# Reading a nanobody interface on a PfkB-family kinase

The target is a bacterial carbohydrate kinase PfkB domain-containing protein, possibly a single domain of it: MKKIETIEDMDKYGKKIIEMGAQNAIVSYGKKGSMFFSKDGHSYISEEIHVNEVVNSVACRDAMISGFIGTLARTSDTLEAYKVAVAAATATAEVLDLPTREEIEKIIPKVVINQFS

The starting binder is a 125-residue nanobody: DVQLVESGGGLVNPGGSLRLSCAASGRTSSNDPMGWFRQAPGKEREFVVAIIREDFTKDAVSLEGRFTISRDNAKNTVYLQINSLRPEDTAVYYCASRRPGGVGDPRDEGGYDYWGQGTLVTVSS

The two are predicted to dock like this:
């Protein structure tokens, strides 16, 4: 299986997931960030996570999923949900333990998301 | 607040090259998306090229790759390299930056919060 190495590879992979029936997809790219794919055909990319190393990548992924699902259920706004997901993953990468809600909330306004396609 | 100052514009011959500079000062970050736009006489301002991340730039397809953006974080400066200049490239070129935070489309003027004064490029006919 070809390794996903570029943003263009991630875009193709994520769009395929949507094409297969998913309503939303987040594709994580380690400390290089993530991409979000909506069923309307647009894709979005987050900024890189600037830390020396990601201490627990599983915890970051879990935080991202939890942040996304929780925010989507509360607001029904997929881009806001993705923004919170990125903030949660970033906060988790910066600490050894689980981040608090307050730590995540401080990061949310700093999250930069750009439409890729 | 961010201040953007473009420089490097001038009169050039067709087929020539020119490098524009955009110096950023104030509250800046190496992660800020930055872009170049241009406005020809009598026309709407149009997207040229943007740098969103070190590994992600986006350019206007109609410009056929003649416009290249680069960034020097040590100098807080973004460059626009223009090659194979044509008379239709005559325009005022604007640098733009988006503050940290938010969701935007780097091809839209609305995705940028700060703008420079512009620098005029004239390509002789």
């Amino acid at each position: 299986m070809k390794k996903i190495e570029t943003i263009e590879d991630m875009d193709k992979y994520g769009k395929k997931i949507i094409e297969m029936g998913a309503q939303n997809a987040i594709v994580s790219y380690g400390k290089k960030g993530s991409m979000f794919f909506s069923k309307d055909g647009h894709s979005y990319i987050s900024e890189e996570i600037h830390v020396n190393e990601v201490v627990n990548s599983v915890a970051c992924r879990d935080a991202m999923i939890s942040g996304f699902i929780g925010t989507l259920a509360r607001t029904s706004d997929t881009l806001e949900a993705y923004k919170v997901a990125v903030a949660a993953a970033t906060a988790t990468a910066e600490v050894l333990d689980l981040p608090t809600r307050e730590e995540i909330e401080k990061i949310i306004p700093k999250v930069v998301i750009n439409q890729f396609s | 607040d961010v201040q953007l100052v473009e420089s490097g514009g001038g009169l050039v011959n067709p087929g020539g090259s020119l490098r524009l500079s955009c110096a950023a000062s104030g509250r800046t970050s190496s992660n800020d998306p930055m872009g170049w736009f241009r406005q020809a006489p009598g026309k709407e301002r149009e997207f040229v090229v943007a740098i969103i991340r070190e590994d992600f730039t986006k350019d206007a397809v109609s410009l056929e790759g003649r416009f290249t953006i680069s960034r020097d974080n040590a100098k807080n400066t973004v460059y626009l390299q223009i090659n194979s200049l044509r008379p239709e490239d005559t325009a005022v070129y604007y640098c733009a930056s988006r503050r940290p935070g938010g969701v935007g489309d780097p091809r839209d003027e609305g995705g940028y919060d700060y703008w420079g004064q512009g620098t005029l490029v004239t390509v002789s006919s």

The site centres on the target's C-terminal stretch, P109 to S117. Beside it lie the target's strand I45–E47 and helical residues including K3, I7 and K83. The binder's CDR3 runs along the C-terminal stretch, making backbone hydrogen bonds, while CDR2 covers the neighbouring surface and CDR1 sits at the edge.

All structures and binding outcomes here are computer predictions, not measurements. Numbering is sequential along each chain and follows no antibody scheme. Mutations are always in the binder, and each variant is compared with the parent sequence, the best design up to that point.

## Around the target's Q115

Problem. Evaluate D105P: is the predicted binder better, worse or equivalent?

Solution. Far worse. D105 in CDR3 only grazes target Q115, yet with proline no reliable pose emerges. Proline's ring may distort the backbone beside the binder's G104, which hydrogen-bonds to target I113 and Q115.

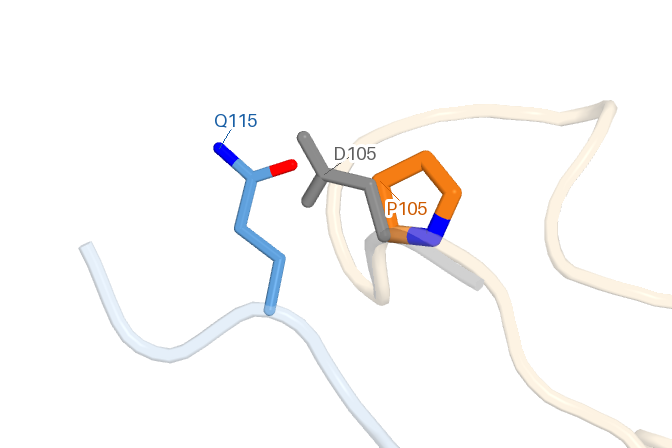
D105P laid over the parent's pose near target Q115, with the old side chain gray, the new one orange and target residues blue. In every panel, a dashed line is a polar contact in that particular model; the text counts only contacts that most of the models share.

Problem. Does predicted binding get worse or better with K58Y?

Solution. Better. K58 in CDR2 merely brushes target F116, whereas tyrosine hydrogen-bonds to the backbone of target Q115, plausibly because its rigid ring holds a hydroxyl within reach. The binder's P106 also settles against target N114, although its R53 loses a bond to target S46. K58Y is carried forward.

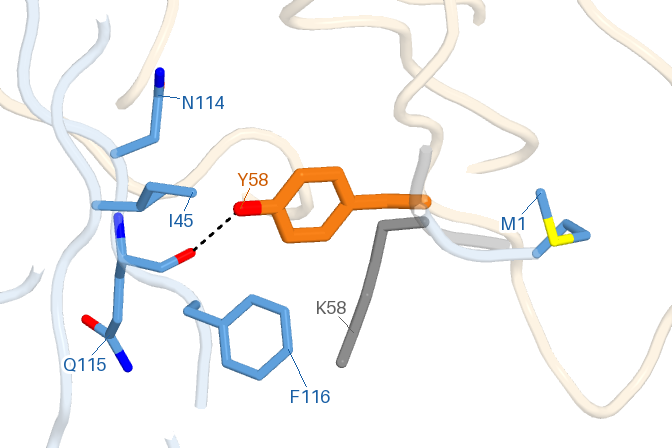
K58Y beside target N114, Q115 and F116.

## CDR3 and CDR2 along the target's strands

Problem. What is your verdict on G101L+G102F: a help, a hindrance or neither for predicted binding?

Solution. A large hindrance. In the parent, G101 skims target P109–V112, and G102 pairs its backbone with target V111 and I113. The variant has no dependable pose. Bulky side chains may not fit so close to the target, though neither mutation is isolated.

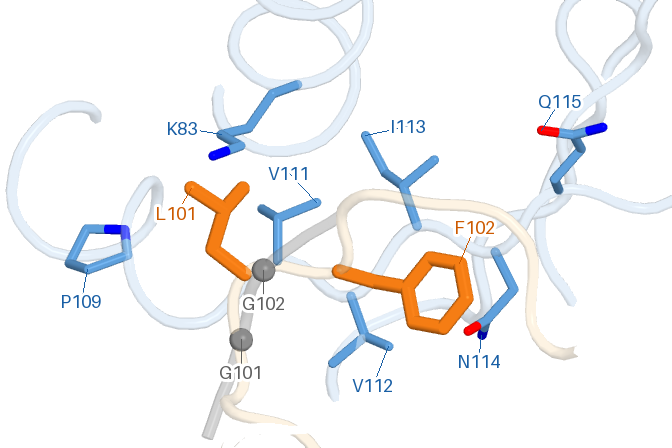
G101L+G102F laid over the parent's pose near target K83, P109 and V111–Q115.

Problem. Does F56R+G102H favour or disfavour binding in the model?

Solution. It strongly disfavours it. F56 in CDR2 rests against target F116 in the parent, but the variant cannot be placed with confidence. A charge on a hydrophobic patch, a ring crowding the backbone pairing at 102, or both could be responsible.

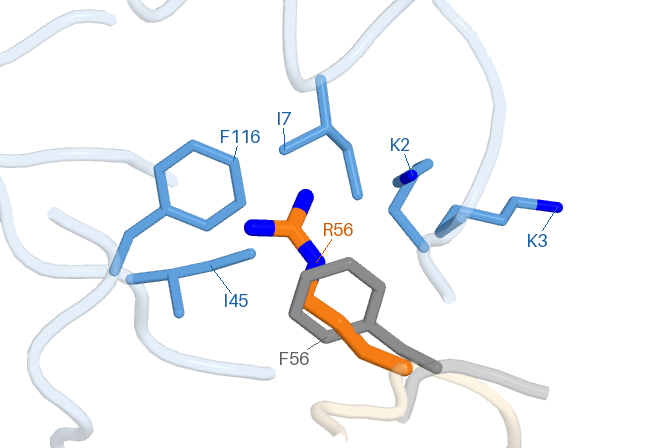
F56R laid over the parent's pose near target K3, I7, I45 and F116.

Problem. Is predicted binding preserved, improved or reduced following R53G+G101E?

Solution. Greatly reduced. R53 in CDR2 lies against target E47 and forms a salt bridge with it. Glycine removes that side chain, while glutamate adds bulk and charge beside target P109–V112. No convincing pose remains, and either change could be the cause.

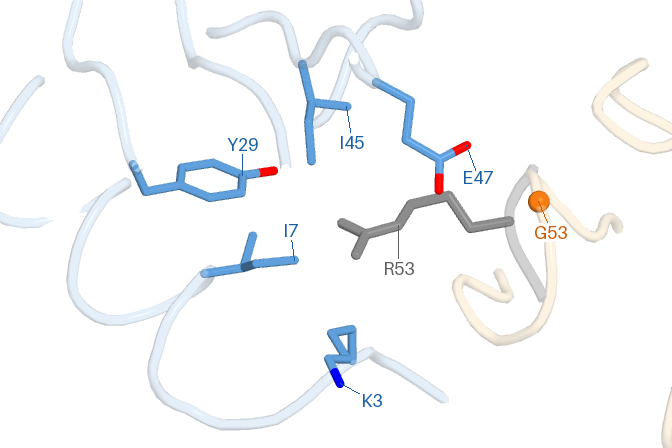
R53G laid over the parent's pose near target Y29, I45 and E47.

Problem. Is E54A+G102S expected to make the binder stickier?

Solution. Yes. Position 54 in CDR2 makes no lasting contact as either residue. S102 loses glycine's backbone bonds to target V111 and I113, but the binder's G101 now bonds to target K83, its P100 leans on target K110, and its R53 regains target S46. The loop may be reseating, or shedding an acid near target E47 and E48 may help. Both mutations are kept, with the credit undivided.

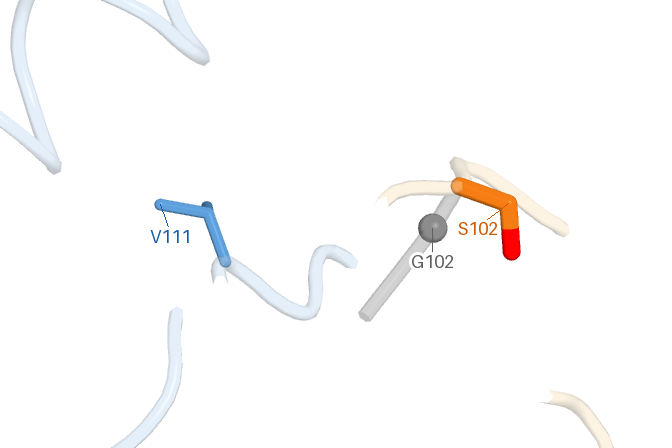
G102S beside target V111.

Problem. Evaluate V103E: is the modelled binder better, worse or equivalent?

Solution. Far worse. V103 in CDR3 nestles among target Y44, L79 and I113, and glutamate leaves no reliable pose. Burying a charge among these largely nonpolar side chains is probably costly.

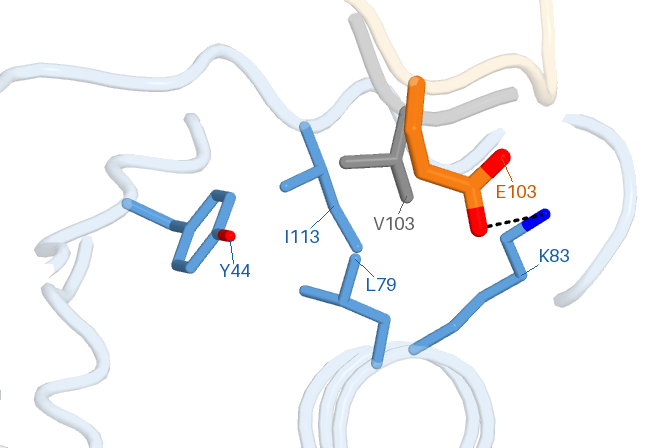
V103E among target Y44, L79, K83 and I113.

## The CDR2 face and the CDR3 backbone

Problem. Can you tell whether predicted binding gets worse or better with R53F?

Solution. Better. In this parent, R53 bonds to the backbone of target K32 and S46 and forms a salt bridge with target E48. Phenylalanine gives these up and lies along target I45, S46 and E47. Meanwhile, the binder's D55 gains a salt bridge with target K3, its F56 meets target I45, and its S102 pairs with the backbone of target I113. Flat packing seems to be worth more here than exposed polar bonds. R53F joins the parent sequence.

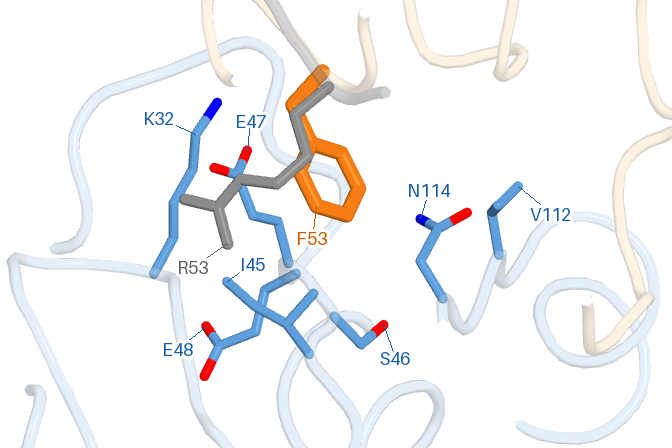
R53F beside target K32, I45, S46, E47 and E48.

Problem. Is G101E on its own a help, a hindrance or neither for computed binding?

Solution. A large hindrance. G101 now bonds through its backbone to target K83, P109 and V111, and glutamate keeps only the K83 bond. The binder's Y58, P100 and S102 lose contacts too. The close approach probably depends on glycine's small size or flexibility, which could also explain the earlier pairs that altered this position.

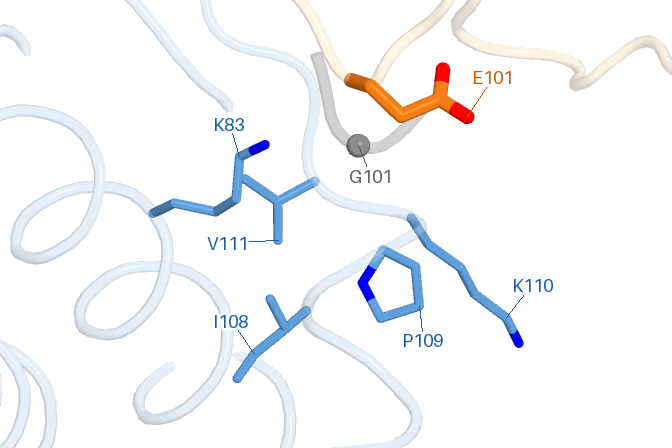
G101E beside target K83 and I108–V111.

Problem. Does F56I favour or disfavour predicted binding?

Solution. It favours it. F56 touches target I7, I45 and F116, while isoleucine sits against target K3 and I7. The binder's F53 shifts from target I45 to V112. A compact, branched hydrophobe may fit the helix better, though the contacts alone do not establish why. F56I is retained.

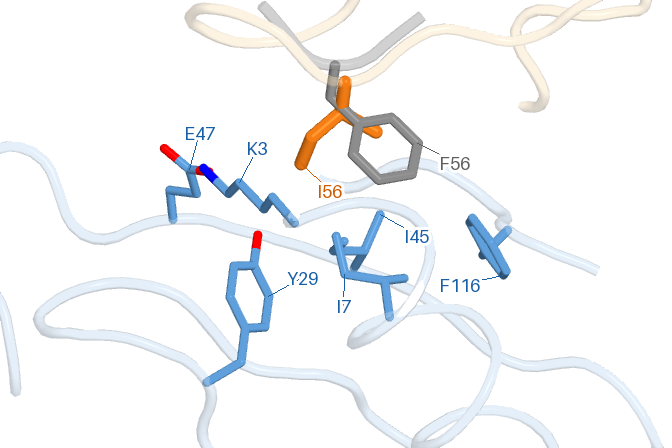
F56I among target K3, I7, I45 and F116.

Problem. Is modelled binding preserved, improved or reduced following I52V?

Solution. Sharply reduced. Both residues at this CDR2 position rest on target N114. The binder's I56 loses target K3 while its F53 regains target I45, hinting that the missing carbon lets the loop shift. These small changes do not explain so large a drop.

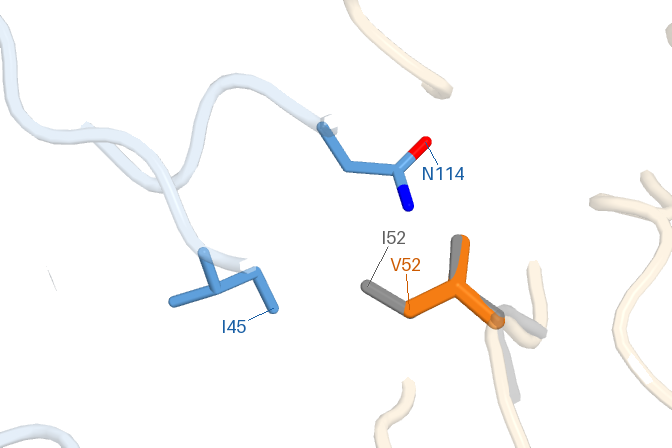
I52V near target I45 and N114.

## The core of the interface and its edges

Problem. Is N31D+P100L likely to make the binder stickier in the model?

Solution. No, far less sticky. In the parent, N31 in CDR1 grazes target I49 and V112, and P100 in CDR3 leans on target K110. The variant has no dependable pose. Losing proline may loosen CDR3, or the new acid may be unwelcome near the target's glutamates.

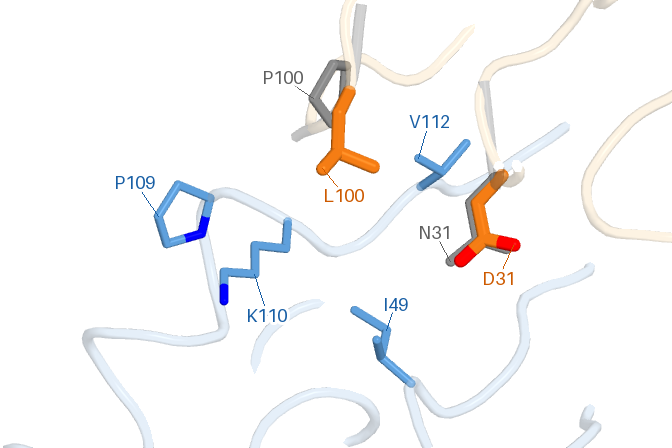
N31D+P100L laid over the parent's pose near target I49, P109, K110 and V112.

Problem. Evaluate V103L: is the predicted binder better, worse or equivalent?

Solution. Far worse. V103 sits against target I113, and leucine yields no convincing pose despite being hydrophobic. Together with V103E, this suggests that the position needs valine's short, strand-favouring shape.

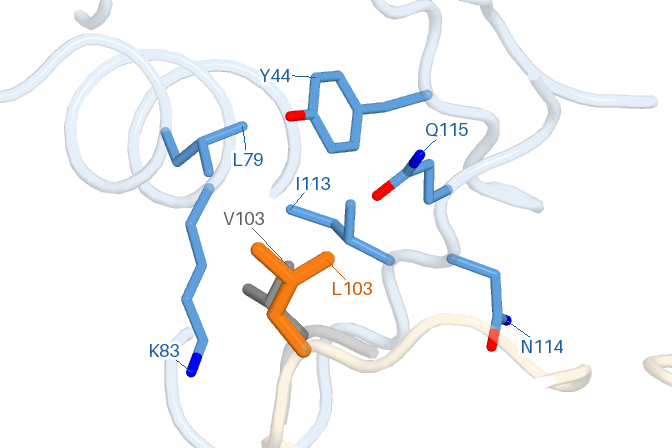
V103L among target Y44, L79, K83 and I113.

Problem. Does computed binding get worse or better with Y58W+S102I?

Solution. Much worse. In the parent, Y58 bonds to target Q115 and lies on target F116, while S102 pairs with target I113. The variant cannot be placed reliably. Tryptophan lacks tyrosine's hydroxyl and isoleucine may crowd the strand, but their effects cannot be separated.

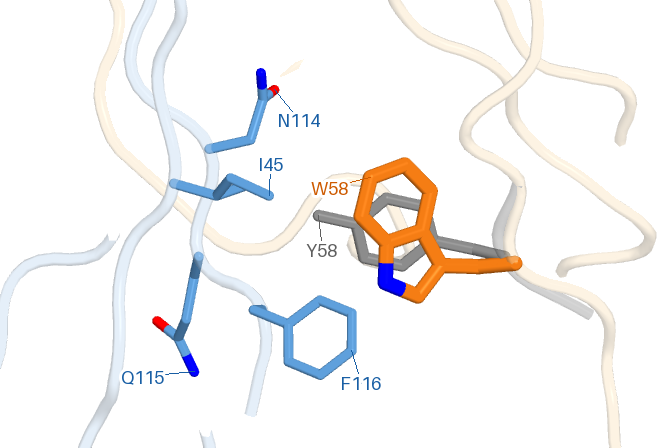
Y58W laid over the parent's pose near target N114, Q115 and F116.

Problem. What is your verdict on I56Q: a help, a hindrance or neither for predicted binding?

Solution. A large hindrance. Glutamine keeps isoleucine's contact with target I7 but loses target K3, and the binder's D55 loses its salt bridge to that lysine. A flexible, polar side chain probably braces this corner less well.

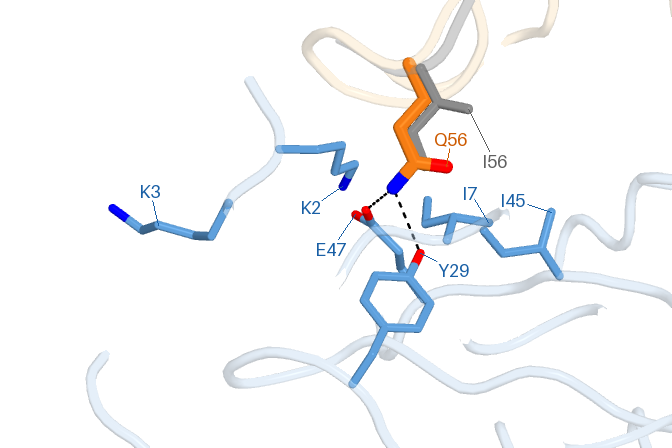
I56Q near target K3, I7 and I45.

Problem. Does P33A favour or disfavour modelled binding?

Solution. It strongly disfavours it. P33 in CDR1 rests on target V112, whereas alanine only brushes target N114. The binder's P100 moves against target V112 and its F53 against target I45, but its S102 loses the bond to target I113 and its I56 leaves target K3. The proline ring may hold the neighbouring loops in register.

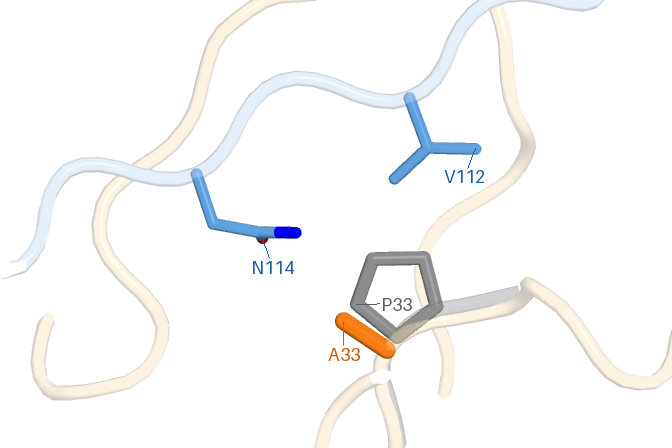
P33A near target V112 and N114.

Problem. Is predicted binding preserved, improved or reduced following G101Y+S102R?

Solution. Greatly reduced. Y101 keeps the bond to target K83 and lies against target P109, but loses glycine's backbone pairing with target P109 and V111. R102 loses serine's bond to target I113, and the binder's D55 and I56 both leave target K3. The added bulk probably pushes CDR3 away, though neither mutation is isolated.

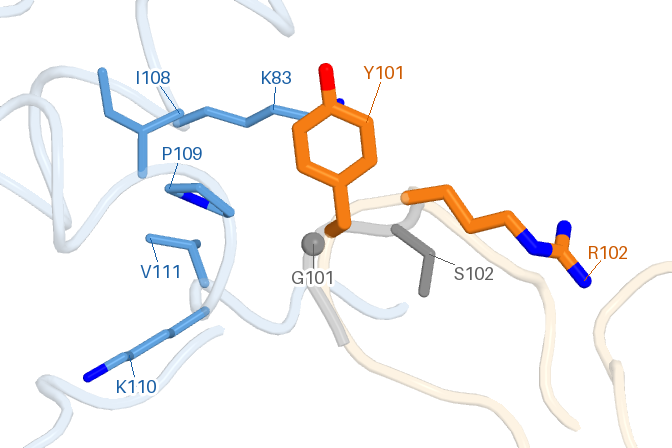
G101Y+S102R near target K83 and I108–V111.

Problem. Is P33V expected to make the binder stickier?

Solution. No, far less sticky. Valine only skims target V112 and N114. As with alanine, the binder's P100 moves onto target V112 and its S102 loses the bond to target I113. Proline's shape or rigidity therefore seems to matter more than hydrophobicity alone.

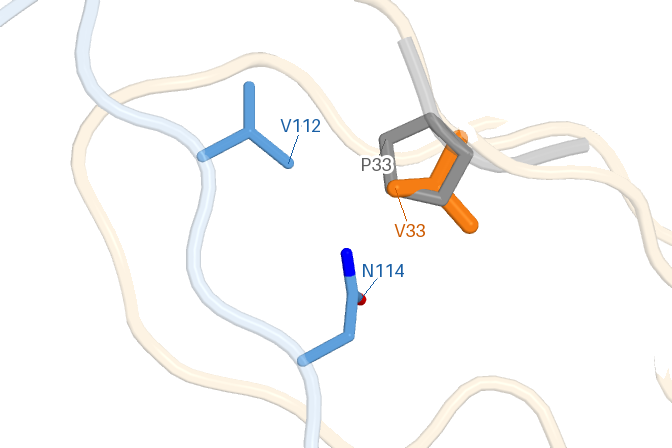
P33V near target V112 and N114.

## What this target wants

The best design carries R53F+E54A+F56I+K58Y+G102S. It has a confidently modelled interface and is predicted to bind far better than the start.

Its sequence is: DVQLVESGGGLVNPGGSLRLSCAASGRTSSNDPMGWFRQAPGKEREFVVAIIFADITYDAVSLEGRFTISRDNAKNTVYLQINSLRPEDTAVYYCASRRPGSVGDPRDEGGYDYWGQGTLVTVSS

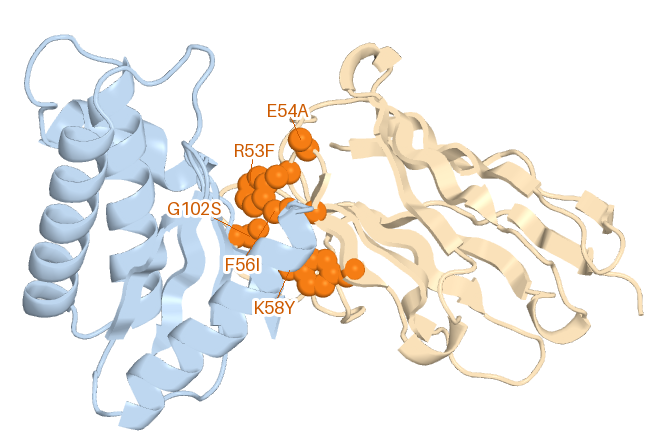
The final complex, with the target pale blue, the binder pale orange and side chains that differ from the start as orange spheres.

The predictions favour a CDR3 that lies backbone to backbone with the target's C-terminal stretch. The binder's G101 bonds to target K83, P109 and V111, its S102 to target I113, and its G104 to target I113 and Q115. Its R98 and R107 add hydrogen bonds, though neither is varied here. Keep glycine at 101 and valine at 103, and avoid proline at 105. A small residue is the safer choice at 102, although larger ones appear only alongside other mutations.

Around that core, the predictions favour closely fitted side chains on the binder: proline at 33 against target V112, isoleucine at 52 against target N114, and phenylalanine at 53 along target S46 and E47. Isoleucine suits 56, against target K3 and I7, with the binder's D55 forming a salt bridge to that lysine. Tyrosine suits 58, where it meets target Q115 and F116.

Avoid bulk or charge at 101 and 103, and polar side chains at 56. Even conservative swaps deserve caution, since I52V and V103L both bring large predicted losses.